Client: My target is a gamma-glutamylcyclotransferase family protein from Bacillaceae: MHKVFVYGTLRKGGANEHYLKGATCISNRCWTYGELHDTGLGYPAIKEHPSTKVFGEIYVVDDDQLKLVDELEDYEEGGENNLYDRIKRTVYTNEGETEVFVYLGKNPLFEKSNLIESGDWMTYLQGE

The starting minibinder is: ESEALRAAKRAVARVEAQEPIEDPLEQLYTLLRLKQGVTDPAMRKRMRRQLMRVVQALKEEEEQ

Backbone model:
């Protein structure tokens, strides 16, 4: 079983929430450091940044679900040209810190992107 | 749905036929937008192979 931080289309109410059907949500409001960008493709990406916050949720997934999420994020372990990297990172919850998988965006996803200042994809979709 | 798959097939075939890849940033965005509407695993894998070629072409342009 793996903990995964989701911050975009996989979130509750998001277009891809069905990929997490049956997975336990252990936090519905948590955050990690980074910049949240609207890629202009209908989904966000986190760009590394030491001081800004990206808000999301944590789900517990099995190996099969993790593979499906990897495919959705165009991530392949050991891949040279991945659009996202999956890394372990500290995520902060009301109940403390935990280390979870986070998908970080890579260039070129940021070539036409715009910063989402709130760090919250679901609020941003609602029109600020 | 069927039209989304047809559009994806045309776009990926266009990139498959290109050597070198033309306008790789535009090809990247085109393929990524269309891939969102594709559920067939074989087609998604085919599209990923071309996406990786496009990303490589972009890296090579930045090195120039």
């Amino acid at each position: 079983m793996h903990k995964v931080f989701v911050y975009g289309t996989l979130r509750k109410g998001g277009a891809n929430e069905h990929y997490l059907k049956g997975a336990t949500c252990i936090s519905n409001r948590c955050w990690t450091y980074g910049e949240l960008h609207d890629t202009g493709l209908g989904y966000p990406a986190i760009k590394e940044h030491p001081s800004t916050k990206v808000f999301g949720e944590i789900y517990v997934v099995d190996d099969d679900q993790l593979k499906l999420v990897d495919e959705l994020e165009d991530y392949e372990e050991g891949g040279e040209n991945n659009l996202y990297d999956r890394i372990k990172r500290t995520v902060y919850t009301n109940e403390g810190e935990t280390e979870v998988f986070v998908y970080l965006g890579k260039n070129p996803l940021f070539e036409k992107s715009n910063l989402i200042e709130s760090g919250d994809w679901m609020t941003y979709l609602q029109g600020e | 749905e069927s039209e989304a798959l047809r559009a994806a097939k045309r776009a990926v075939a266009r990139v498959e036929a290109q050597e070198p890849i033309e306008d790789p940033l535009e090809q990247l965005y085109t393929l990524l937008r269309l891939k969102q509407g594709v559920t067939d695993p074989a087609m998604r894998k085919r599209m990923r192979r071309q996406l990786m070629r496009v990303v490589q072409a972009l890296k090579e342009e930045e090195e120039q």

How does it sit?

Consultant: Every verdict on binding comes from a predicted interface, so structures and outcomes are computed, not measured. The binder docks through helices 2 and 3. On helix 2, its Y29, L32, R33 and Q36 gather around target loop residue L41, while its K35 pairs with target E71 and D74. On helix 3, its R44 and R48 reach the same acidic patch, and its M52, V55, Q56 and K59 surround target N81. Both helices also touch the target stretch from P108 to K112.

Client: Taking that as the working design, what does Y29M/K35L/M52L do?

Consultant: This mutant comes out far behind in the prediction, with no reliable docking. It removes the ring resting on target L41 and K112, the hydrogen bond to K112's backbone and the lysine's salt bridges, and changes the packing on target N81. Any of these could matter.

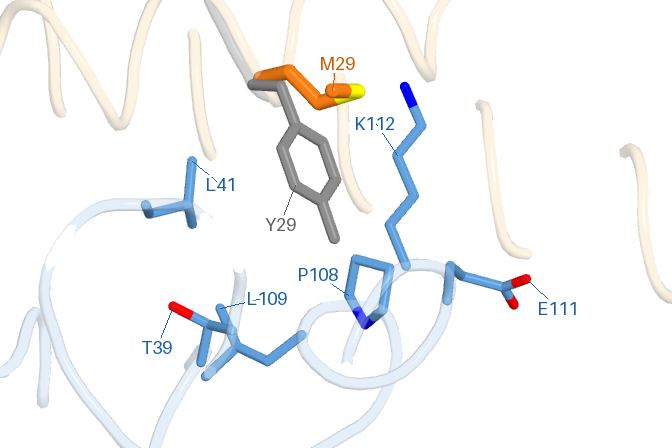
Y29M is overlaid on the earlier pose near target L41 and K112, with the old side chain gray, the new one orange and target residues blue. Dashes in these pictures mark polar contacts in a single prediction; the text follows the consensus of the predictions, so the two can differ.

Client: And Y29Q/R44Y/L58V?

Consultant: It also falls far behind, and its placement is uncertain. The binder gives up the same ring, loses the charge paired with target E71, and shortens the side chain lying against target P108.

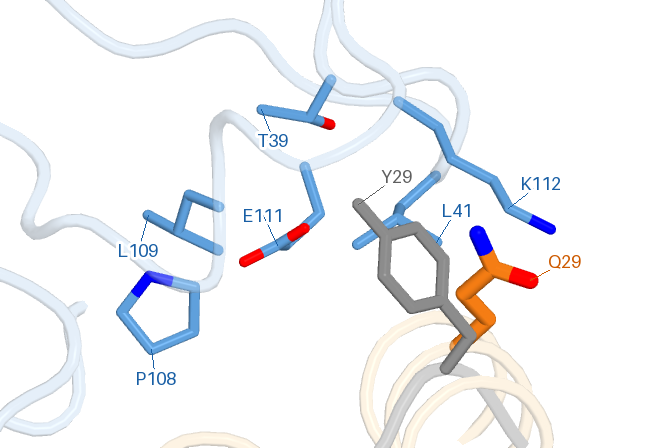
Y29Q is shown with target L41, P108 and K112.

Client: What about Y29R/K35R/L58Y?

Consultant: That comes out ahead in the prediction and becomes the working design. Binder R29 still lies along target L41 and K112, but now hydrogen-bonds to the backbone of target T39. Binder R35 keeps both salt bridges and adds packing against target D74. Binder Y58 covers target P108 and extends to E111, where it adds packing and a hydrogen bond. These side chains combine a packing surface with a polar tip, which may outweigh two lost contacts: binder L25 with target K112, and binder R33 with the backbone of target G40.

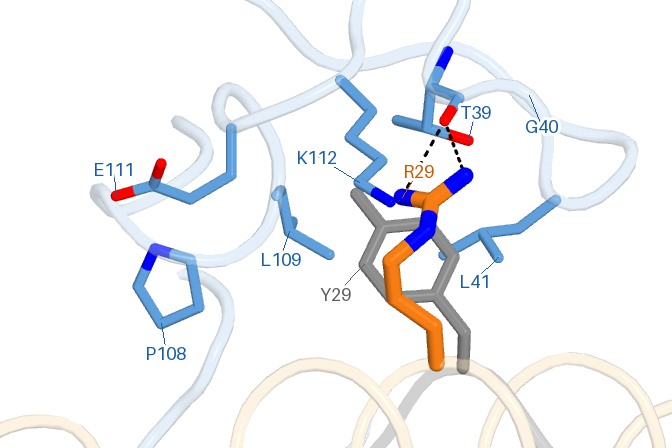
Y29R is shown among target T39, G40, L41 and K112.

Client: How does R29E/Q36I/V55L fare?

Consultant: The prediction puts it far behind, without a settled pose. Glutamate cannot donate arginine's hydrogen bond to target T39, and isoleucine cannot replace glutamine's to the backbone of target L41. Leucine also adds bulk beside target N81.

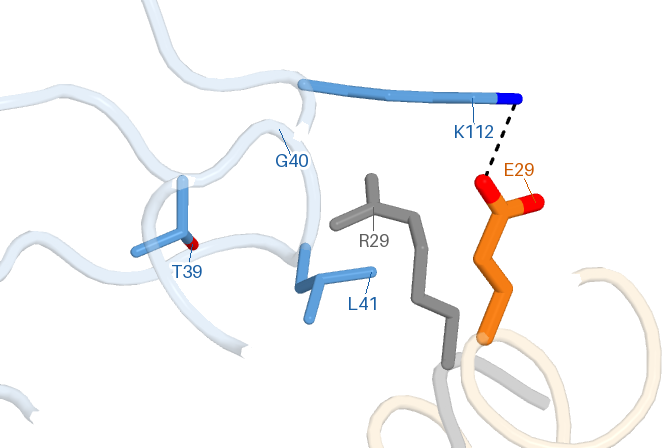
R29E appears beside target T39, L41 and K112.

Client: What happens with L32T/L51F/Q56K?

Consultant: It comes out far behind, with no dependable placement. Binder L32 lies against target L41 and L83, and binder L51 also meets L83. A small polar threonine and a bulky phenylalanine may fit this hydrophobic patch poorly, while Q56K changes a hydrogen-bond partner of target N81.

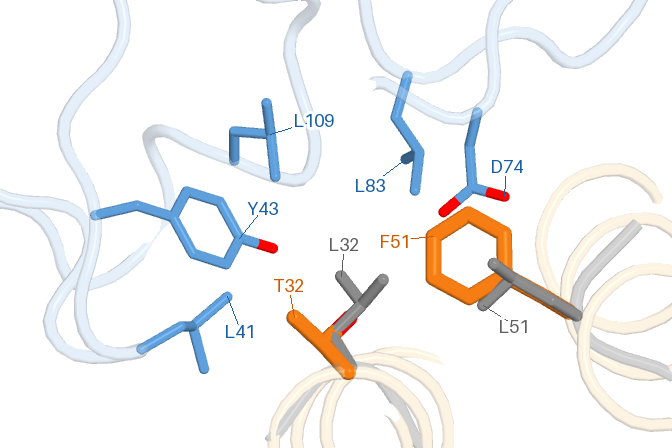
L32T/L51F is overlaid on the earlier pose near target L41, Y43 and L83.

Client: And R44Y/R48H/M52Q/E63A?

Consultant: This one comes out ahead in the prediction, so all four mutations carry forward. On helix 3, Q52 retains methionine's contacts with target N81 and adds a hydrogen bond to its backbone, suggesting that an amide suits this loop. Binder Y44 only grazes target E71, H48 trades arginine's wider network for a hydrogen bond to target E76, and position 63 stays off the interface. Salt bridges disappear, including binder E26's with target K112, so the contacts explain the gain only partly.

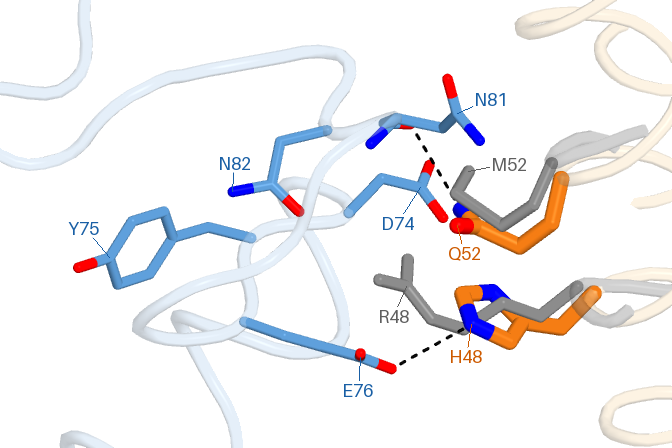
R48H/M52Q is shown with target D74, E76, N81 and N82.

Client: What does A42E/Y44R/V54L change?

Consultant: It comes out about level, and the working design stays. The restored arginine merely brushes target E71 and L72 without recovering its salt bridge. Binder positions 42 and 54 have no lasting target contact before or after, and gains and losses elsewhere may cancel.

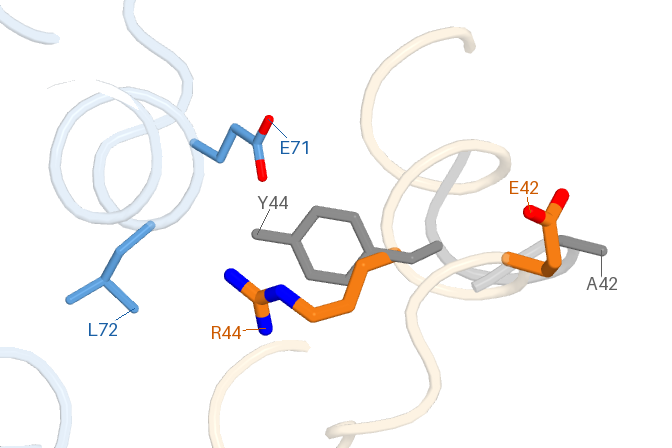
A42E/Y44R is shown with target E71 and L72.

Client: How about L25H/V55L/Y58F?

Consultant: It lands far behind in the prediction, with its docking unresolved. Phenylalanine lacks the hydroxyl that bonds to target E111, and histidine replaces a leucine resting on that same residue. V55L features in another large setback, hinting at limited room near target N81, though it is not isolated.

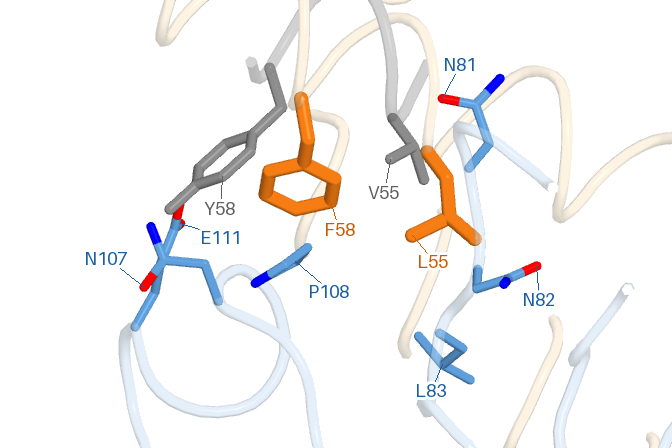
V55L/Y58F appears with target N81, L83, P108 and E111.

Client: And L32R/Y44R/Q52R/V55Q?

Consultant: This mutant comes out far behind and finds no convincing pose. L32R puts a charge where leucine meets target L41 and L83, a plausible penalty. However, Q52R and V55Q also replace side chains fitted against target N81.

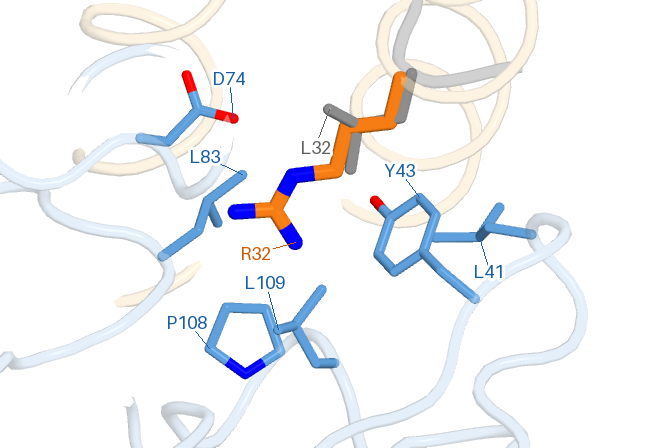
L32R is overlaid on the earlier pose beside target L41, Y43 and L83.

Client: What of L25M/R29K/Q36L/Y58W?

Consultant: The prediction leaves it far behind, with no trustworthy new contacts. Lysine keeps the charge but may not reproduce arginine's bond to target T39. Leucine cannot make glutamine's bond to target L41, and the other two mutations reshape the surface facing target E111.

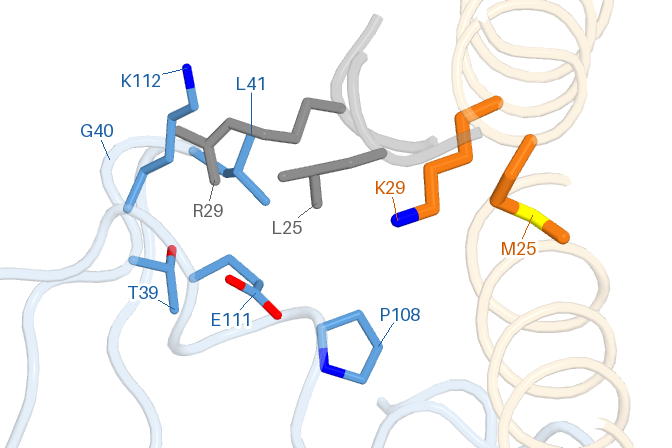
L25M/R29K is overlaid on the earlier pose near target T39, L41, E111 and K112.

Client: How does V15A/L32R/R35K/Y58L do?

Consultant: It trails far behind, again without a clear pose. Binder V15, on helix 1, has no regular target contact. K35 and L58 both dock in the starting design, although leucine forfeits tyrosine's bond to target E111. That makes arginine at the hydrophobic patch a likely suspect.

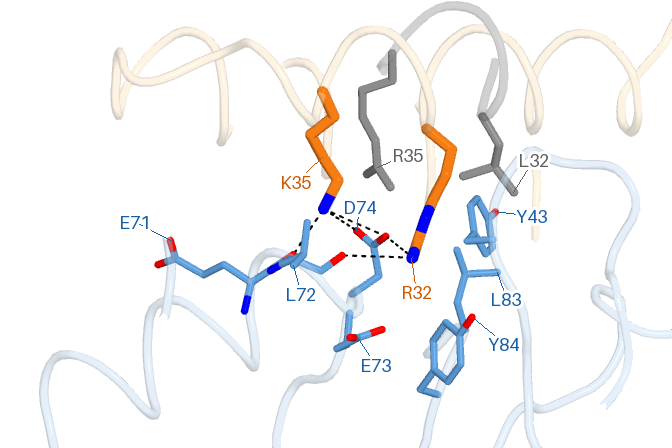
L32R/R35K is shown with target Y43, E71, D74 and L83.

Client: And L28V/R29Y/R35S?

Consultant: That comes out far behind in the prediction, and its position is uncertain. Serine cannot form the salt bridge to target D74, valine offers less reach toward target L83 and P108, and tyrosine replaces the arginine bonded to target T39.

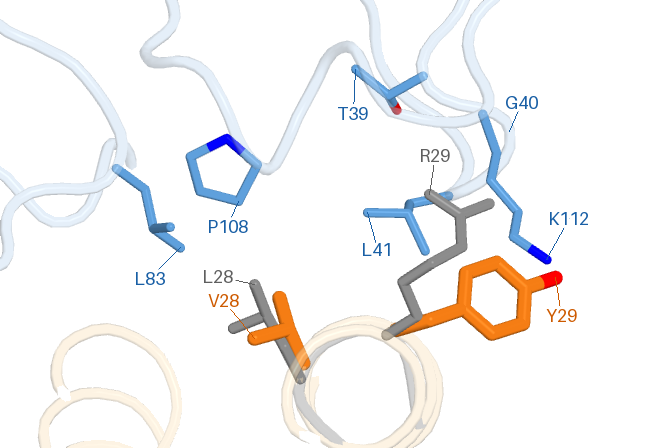
L28V/R29Y is overlaid on the earlier pose near target T39, L41, L83 and P108.

Client: What happens with R29Y/K59R/E62Q?

Consultant: It comes out behind, though it still docks. Binder Y29 bonds to the backbones of target P108 and K112 instead of T39. Binder R59 keeps the bond to target E80 but exchanges N81 for the backbones of N82 and N107, approaching the positive target K106. E62Q removes a like-charge pairing with target E111, but that relief may not offset the lost bonds and new repulsion.

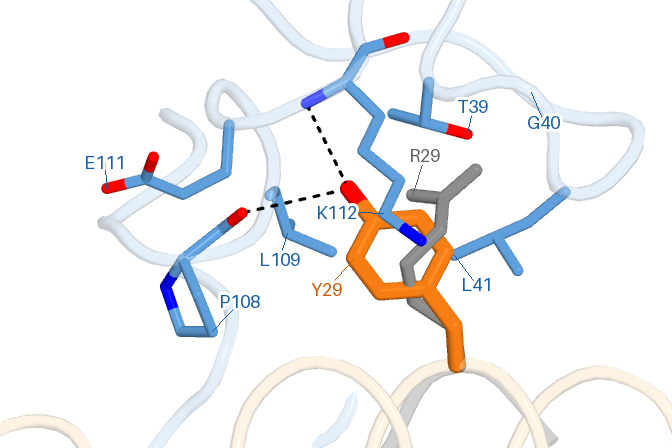
R29Y appears among target T39, L41, P108 and K112.

Client: How about Q52R/V55R/Y58L?

Consultant: It ends up far behind in the prediction, lacking a reliable pose. Two long arginines may crowd target N81 where glutamine and valine fit, and leucine gives up the hydrogen bond to target E111.

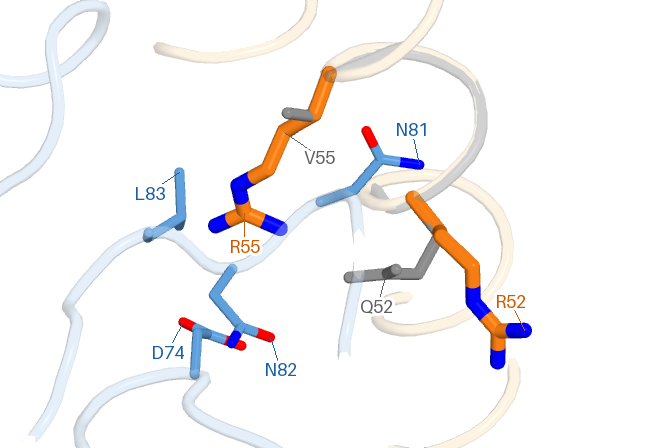
Q52R/V55R is overlaid on the earlier pose beside target N81, N82 and L83.

Client: And A7L/A17S/L51I?

Consultant: The prediction puts it ahead, making it the working design. The two helix 1 positions stay off the target, and binder I51 only skims target L83, where the leucine had no steady contact. Binder Q36 regains packing on target Y43, H48 switches from target E76 to D74, and Q52's backbone loses its bond to target N81. The binder's own packing may improve, but these contacts give no clear explanation.

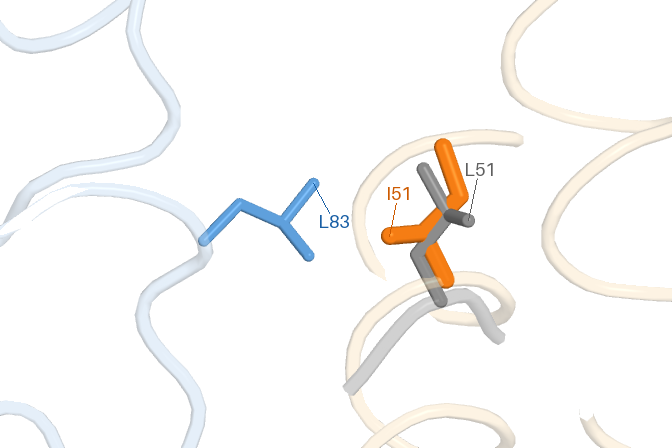
L51I is shown beside target L83.

Client: What does L25V/L28Y/R35K/Q56D do?

Consultant: It comes out far behind, with no settled docking. The leucines against target E111 and P108 change size, lysine alters the group paired with target D74, and aspartate shortens the reach to target N81 while adding negative charge. Their effects cannot be separated.

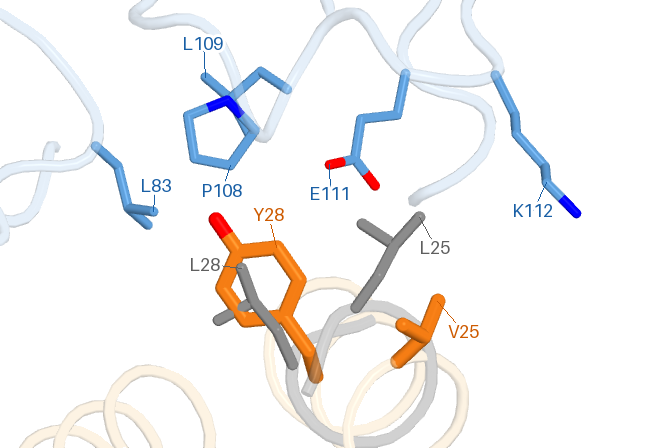
L25V/L28Y appears with target L83, P108 and E111.

Client: Which design is best overall?

Consultant: The one carrying A7L/A17S/Y29R/K35R/R44Y/R48H/L51I/M52Q/L58Y/E63A. It comes out far ahead of the start in the prediction, with a confidently modelled interface: ESEALRLAKRAVARVESQEPIEDPLEQLRTLLRLRQGVTDPAMYKRMHRQIQRVVQAYKEEEAQ

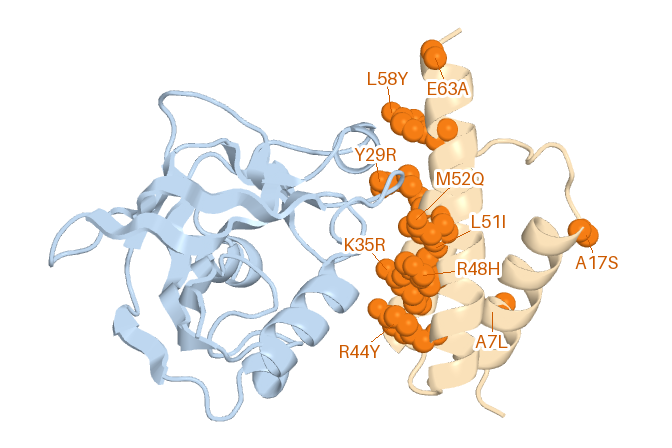
The final complex shows the target in pale blue and the binder in pale orange, with side chains changed from the start as orange spheres.

Client: So what does this target want from a binder?

Consultant: The mutations come in groups, so individual preferences are inferences. On binder helix 2, the predictions favor leucines at 25, 28 and 32, covering target E111, P108 and the L41 and L83 patch respectively. Around them, binder R29 and Q36 bond to the target loop's backbone, R33 rests on target L41, and a positive residue at 35 pairs with target D74.

On helix 3, they favor a hydrogen-bond partner at 48 for the acidic patch, and compact V55 among polar Q52, Q56 and K59 around target N81. Binder Y58 offers a ring for target P108 and a hydroxyl for target E111, while a salt bridge from position 44 appears dispensable.

They disfavor mutants that put polarity or charge at binder position 32, enlarge 55, remove the charge at 35, or make 36 hydrophobic.